Designing a minibinder against Symbiodinium Klc

The site on the Klc protein from Symbiodinium poses a problem of mixed chemistry. Its largely helical surface sets hydrophobic side chains, which favor burial, beside charged and polar groups, which need water or a suitable partner. Here a 65-residue minibinder has to accommodate both.

Target sequence: MVQQHGHLHAKTLTLMNHQALAYRDMDKTEDALQLYREVHDGCKQTLGMQHPYTLASISNLANILFEMDRLDEARPLLEEALERQSEMLGSRHLDTLQTAHSLALLLEEQGEFDKAEPLYIRAYEGQKSSLGPKNPTVLQTAVNLAGLKQAP

Starting binder sequence: DDLSFIELLRDAKEFAESFAEYRRSAGSPGGFFSSSFDERLYRRLSKFSPEFIQELIDFYERRLQ

Predicted complex (target, then binder):
Amino acid sequence: MVQQHGHLHAKTLTLMNHQALAYRDMDKTEDALQLYREVHDGCKQTLGMQHPYTLASISNLANILFEMDRLDEARPLLEEALERQSEMLGSRHLDTLQTAHSLALLLEEQGEFDKAEPLYIRAYEGQKSSLGPKNPTVLQTAVNLAGLKQAP
Amino acid sequence: DDLSFIELLRDAKEFAESFAEYRRSAGSPGGFFSSSFDERLYRRLSKFSPEFIQELIDFYERRLQ
């Protein structure tokens, strides 16, 4: 009989992810980080490394590290998430495009504008095609891309 | 090209206008801004205002003529 606690139940992982979002909204970023790590570890153990939830957990972990300004830790996770999501979900899947957008933001923060621009373009065009031109996600990516292209 | 950049600028302006209106309707300073991603976006919008974006649109539209 497999131990119930050796593989966290999917419902429990979902609740923990919601709790991490709540901590993030409360600006309790260290608590959010701890929960996101537990969700990531649980998803790996329960669902495996290629499952979409496991891939999303990498992005969530990377994004909270980015929010905490821990760019050197966040970058390799975003690069991994983008690569794996592109392979498993497709290059135009919305989760893949959101990760591309997050990586572009991080690269821009690090001053790597030449690397950031194609990722912003990929996200903008893919999101616009899938969600429509008026969708708030598309418009947010547009302002970030336009801002990058206008910067000296 | 200039035409595609004008289209991008129009989308960017729409976001900037919608975000400003959302904050006014929420009725409190800071609004619903709860993360450093949102803070970074906020800083961008303070420099990349709807008025400034419109000036850019006007500039590039004149180049097309």

At the start, the binder's first helix lies against target residues between Y124 and K149, while its second reaches target F66, E67, E108, E109 and N144. All structures and effects described here come from computation, not from experiment. Each round makes substitutions in the working design, meaning the best binder so far, and is judged against it.

Round 1. What happens when the starting binder receives E7P, F48V and L56F?

Prediction: Binding is expected to be far weaker, so the starting design stays. Beforehand, binder F48 rests against target V143, A146, G147 and Q150, binder L56 meets target Q150, and binder E7 grazes target Y124. The variant cannot be placed reliably. Proline may disrupt the first helix and valine may cover too little surface, but their effects cannot be separated.

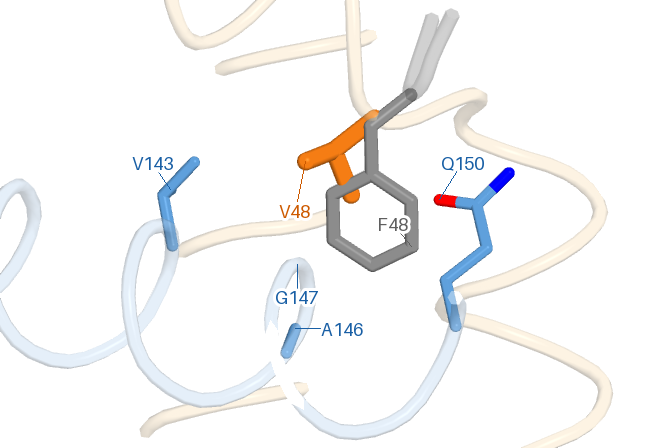
F48V is shown by target V143, A146, G147 and Q150, with the old side chain gray, the new one orange and target residues blue. The close-ups each come from a single predicted structure, whose polar contacts are dashed; the text goes by what most predictions agree on, which may be fewer bonds.

Round 2. How does F5Q fare on its own?

Prediction: Predicted affinity falls sharply, and the substitution is dropped. F5, in the binder's first helix, lies against target K149, whereas the glutamine variant has no dependable bound structure. The ring may cover the hydrocarbon part of the lysine in a way that matters in this sequence.

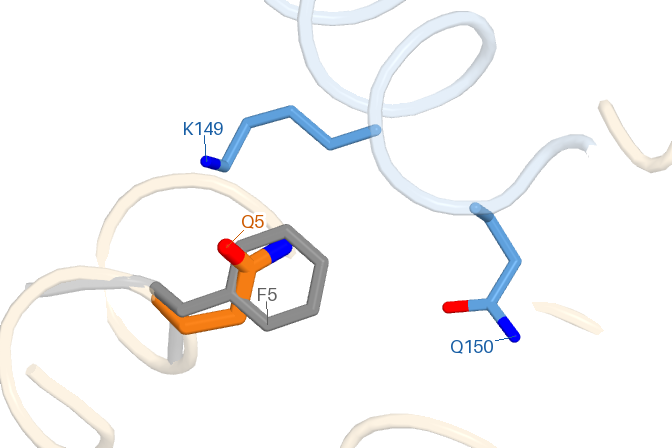
F5Q is overlaid on the earlier pose, beside target K149 and Q150.

Round 3. What do S35E, F37Y and L41M do in the binder's second helix?

Prediction: They are expected to hurt and are not kept. The binder sits differently, and all three positions change partners. Position 35 moves from a light touch on target E67 to target L21, and position 37 from target F66 to Q98. Position 41 leaves the fringe of target Q140, V143 and N144 for target L105. With so much rearranged, no single substitution can be blamed.

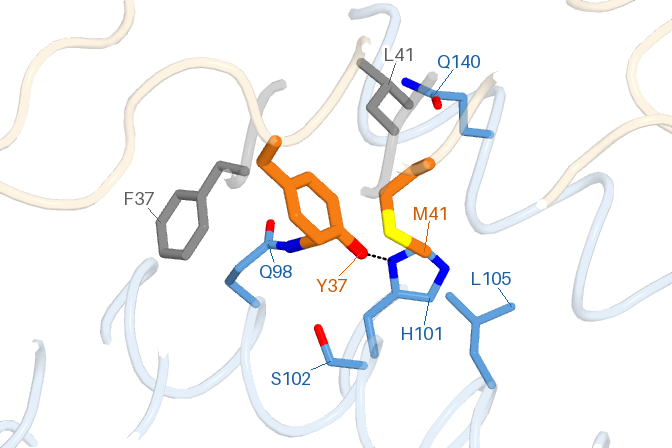
F37Y and L41M appear with target Q98, H101, S102, L105 and Q140, the old binder overlaid on the new pose.

Round 4. What follows from F5L, F15I and F37S?

Prediction: This variant scores below the working design and is set aside. In an altered pose, binder L5 meets target A146, where F5 had met target K149. F15, in the binder's first helix, covers target L139, Q140 and V143, but isoleucine reaches target P136 and L139. Binder S37 loses the ring's contact with target F66 and finds no lasting replacement. Removing three aromatic rings plausibly leaves too little surface to hold the original arrangement.

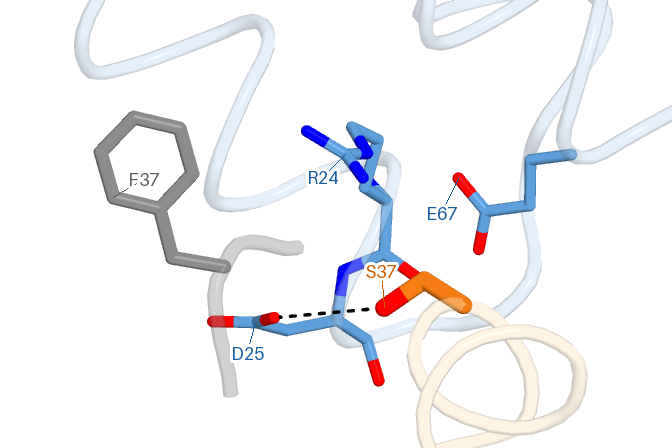
F37S appears with target R24, D25 and E67, the old binder overlaid on the new pose.

Round 5. How does the binder respond to L8M with F15A?

Prediction: The pair is predicted to diminish binding and is discarded. L8, in the binder's first helix, nestles among target Y124, A142, L145 and A146. The binder shifts, and methionine keeps only Y124 and A142. Alanine at position 15 merely brushes target L139, giving up target Q140 and V143. Lost hydrophobic packing at either position could be responsible.

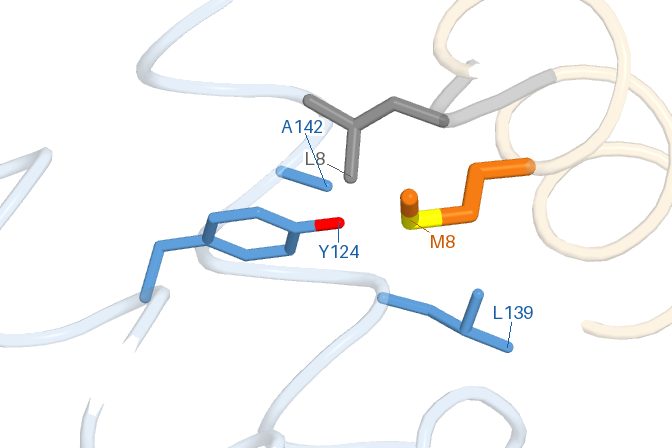
L8M appears with target Y124, L139 and A142, the old binder overlaid on the new pose.

Round 6. What is the effect of L8Y alone?

Prediction: The variant is expected to be a much weaker binder, so leucine stays. No trustworthy complex emerges to show new contacts. The space that leucine fills among target Y124, A142, L145 and A146 is probably a poor fit for a larger, rigid ring tipped with a hydroxyl.

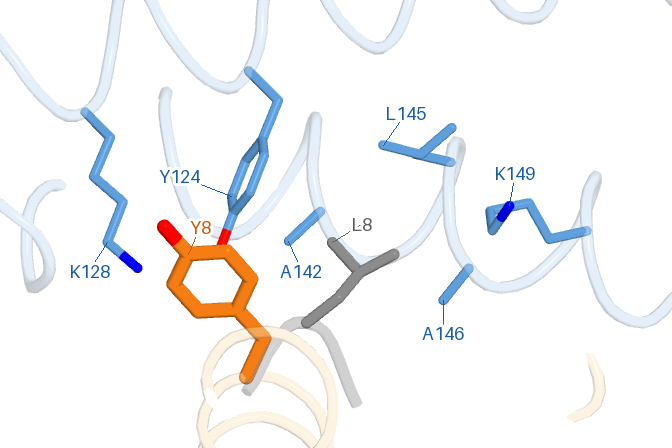
L8Y is overlaid on the earlier pose, among target Y124, K128, A142, L145, A146 and K149.

Round 7. What comes of combining D1N, F5Q and S36F?

Prediction: Predicted affinity rises, and this becomes the working design. Position 1 has no stable target contact before or after, and binder Q5 only skims target K149 and Q150. Binder S36 had touched target E67 and hydrogen-bonded to its backbone, while F36 has no steady partner in this model. These local changes do not explain the gain. Elsewhere, binder E7 gains a salt bridge to target K128 and binder R44 settles against target G147, which may contribute. F5Q, so costly alone, is tolerated in this company.

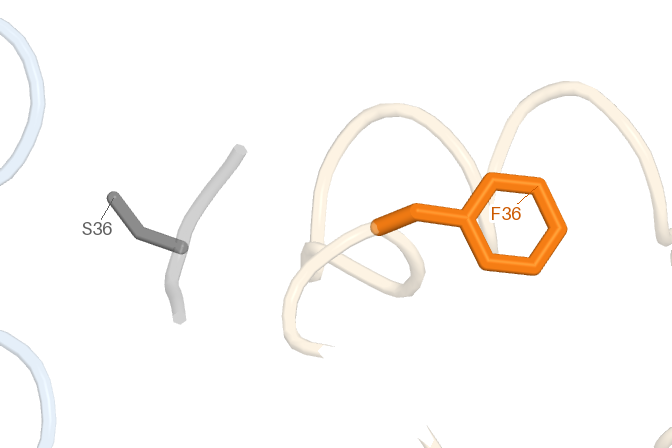
S36F is shown with the old binder overlaid on the new pose and no target residue near enough to draw.

Round 8. How do Q5P and F48L affect the working design?

Prediction: They are expected to hurt badly, and neither is kept. Binder Q5 makes only glancing contact, but F48, in a binder loop, spreads over target V143, A146, G147 and Q150. The variant's placement is uncertain. Leucine may be a poor substitute for a flat ring over small alanine and glycine residues, though proline in the first helix is again a competing explanation.

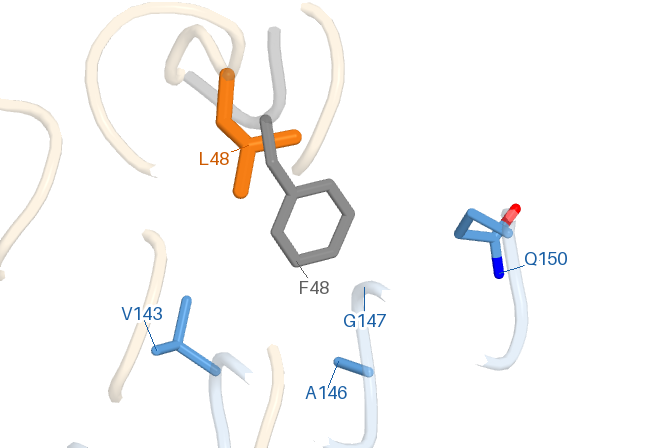
F48L is overlaid on the earlier pose, beside target V143, A146, G147 and Q150.

Round 9. What happens with L8K and E14D?

Prediction: The variant scores far below the working design, which stands. Binder L8 sits among target Y124, A142, L145, A146 and K149, and binder E14 touches target L139 and forms a salt bridge with target K134. No reliable pose is found after the change. Lysine would bring charge into a largely hydrophobic hollow near another lysine, and the shorter aspartate might struggle to reach its partner.

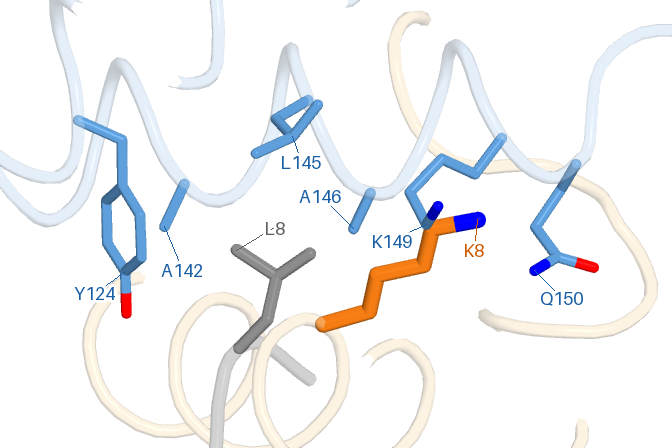
L8K is overlaid on the earlier pose, among target Y124, A142, L145, A146, K149 and Q150.

Round 10. What does E14I do by itself?

Prediction: Predicted affinity is essentially unchanged, and glutamate is retained. Isoleucine at this first-helix position still touches target L139 but cannot pair with target K134. The salt bridge from binder D11 to target K128 also disappears. Either these charge pairs add little, or hydrophobic contact offsets their loss. This suggests, without proving, that L8K was the larger problem in round 9.

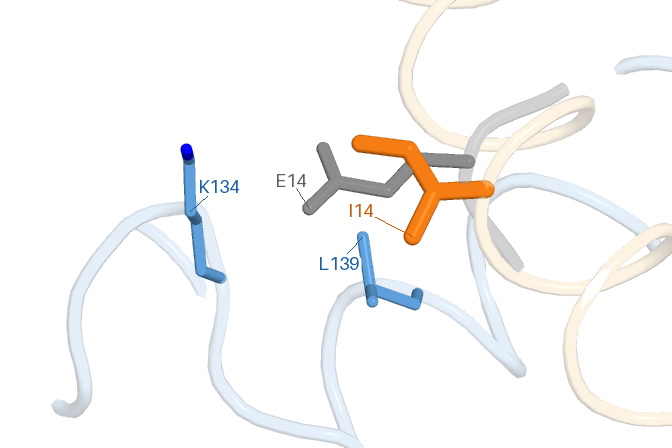
E14I is shown beside target K134 and L139.

Round 11. How do D38M and L41A fare in the binder's second helix?

Prediction: Together they are predicted to boost binding, and both join the working design. Position 38 has no persistent target contact as either residue, and alanine at position 41 gives up leucine's contact with target Q140. The contacts do not account for the improvement. The helix might settle more comfortably, but neither substitution can be credited alone.

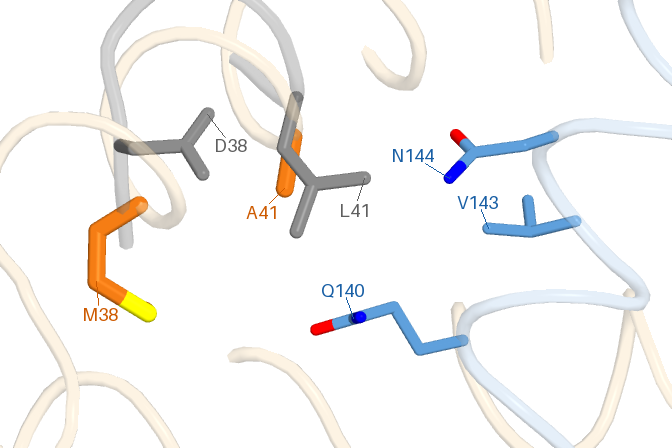
L41A and D38M are shown with target Q140, V143 and N144.

Round 12. What is the result of S28K, in a binder loop?

Prediction: The variant is expected to be a stronger binder, and K28 is carried forward. Neither serine nor lysine holds a contact with the target, so there is no direct structural explanation. A change in loop preference or in long-range electrostatics is possible.

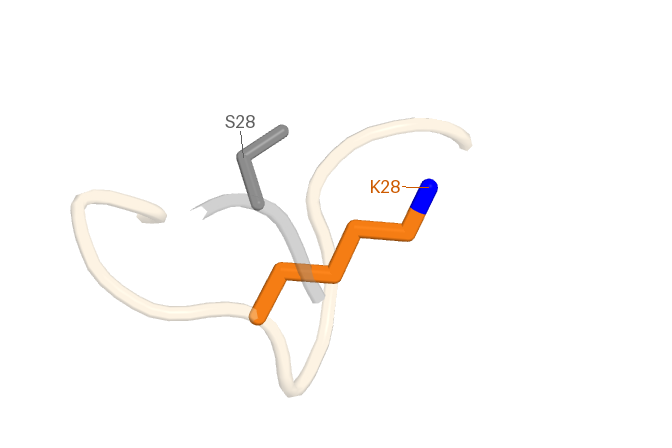
S28K is shown with no target residue near enough to draw.

Round 13. What follows from N1D, Q5L and F15I?

Prediction: Predicted affinity falls steeply, and all three are dropped. Binder N1 has no regular partner and binder Q5 just grazes target K149, whereas binder F15 covers target L139, Q140 and V143. The variant cannot be positioned with confidence. Losing the ring is a reasonable suspect, as in rounds 4 and 5, but none of these variants changes position 15 alone.

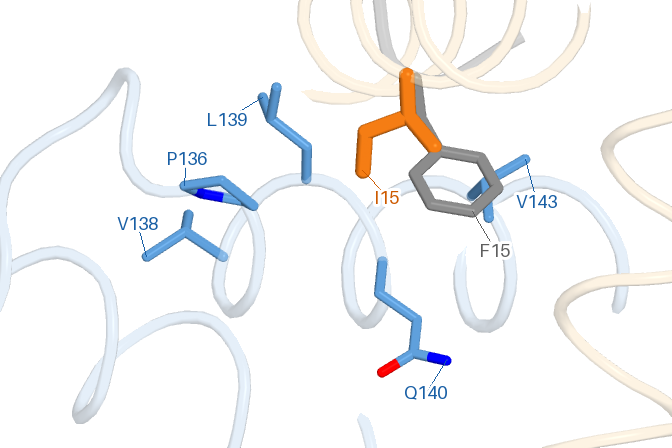
F15I is overlaid on the earlier pose, near target P136, V138, L139, Q140 and V143.

Round 14. How does the binder respond to Y22H with F36I?

Prediction: The pair is predicted to diminish binding greatly and is rejected. In the working design, F36 of the second helix now lies against target F66 and E67, and isoleucine keeps only E67. Position 22, in the first helix, touches target P136 as either tyrosine or histidine. Binder R40 gains contact with target L105, evidently without compensating. Lost aromatic packing on target F66 may matter, as may the smaller ring at position 22.

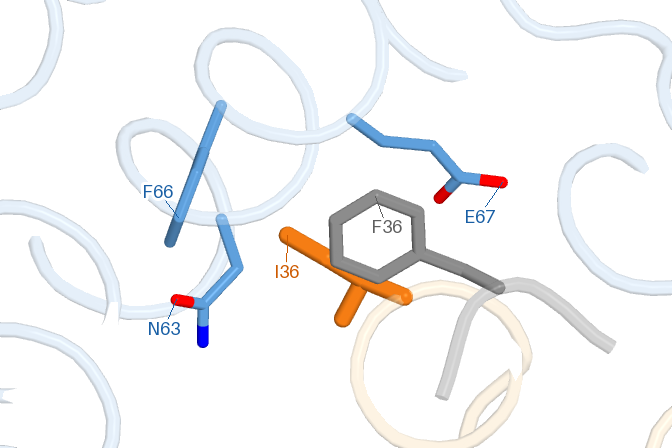
F36I is shown beside target N63, F66 and E67.

Round 15. What happens when F36S restores the original serine?

Prediction: The reversal scores below the working design, so phenylalanine stays. Serine only brushes target R24 and E67, where the ring had rested on target F66 and E67. Binder D11 gains contact with target Y124, but this is not enough. Because the substitution stands alone, it supports a real contribution from binder F36 in this design, probably through aromatic packing.

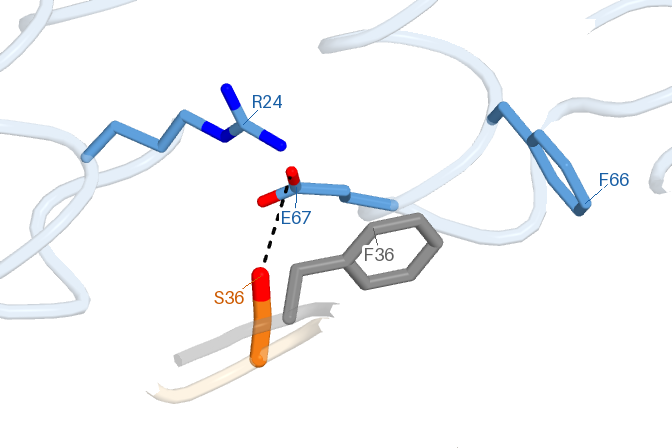
F36S is shown beside target R24, F66 and E67.

Round 16. What comes of E7H, F33Y and F36L?

Prediction: A far weaker binder is expected, and the working design is unchanged. Before the substitutions, binder E7 pairs with target K128, binder loop residue F33 lies on target P136 and Q140, and binder F36 meets target F66 and E67. The variant yields no dependable complex. The lost charge, the added hydroxyl and the missing ring could each contribute.

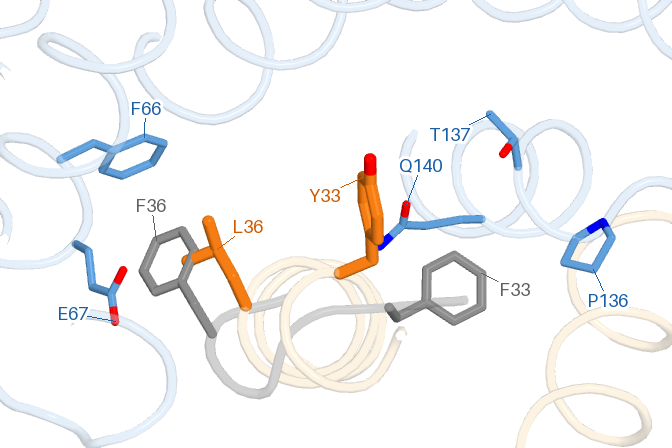
F33Y and F36L are overlaid on the earlier pose, with target F66, E67, P136, T137 and Q140.

The best design overall is the one from round 12. It carries D1N, F5Q, S28K, S36F, D38M and L41A, scores far above the start, and has a confidently predicted interface.

Final binder sequence: NDLSQIELLRDAKEFAESFAEYRRSAGKPGGFFSSFFMERAYRRLSKFSPEFIQELIDFYERRLQ

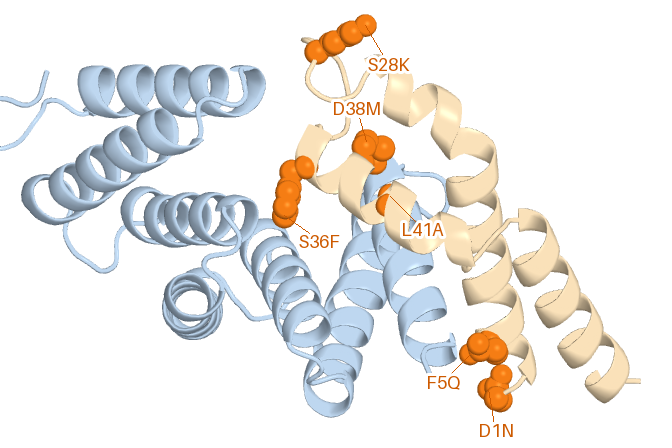
The whole final complex shows the target in pale blue and the binder in pale orange, with side chains that differ from the start as orange spheres.

For this target, the predictions favor a well-fitted hydrophobic center. Binder position 8 prefers leucine against target Y124, A142, L145 and A146. Phenylalanine is favored at binder position 15, over target L139, Q140 and V143, and at position 48, over target V143, A146, G147 and Q150, although the evidence for both comes from combined substitutions. Phenylalanine at position 36, against target F66 and E67, has direct support. Binder Y22, F32 and F33 add aromatic cover around target P136, and binder F37 meets target L105.

Charged side chains border this center in the model. Binder E7 and D11 pair with target K128, binder R40 and R43 with target E109, and binder R44 with target E108, though none is tested alone. Binder position 14 accepts isoleucine despite losing its salt bridge. The predictions also favor binder K28 and the M38 and A41 pair, which make no steady target contact. They argue against tyrosine at position 8 and serine at position 36 and, less directly, against charge at position 8, proline in the first helix and smaller replacements for the interface rings.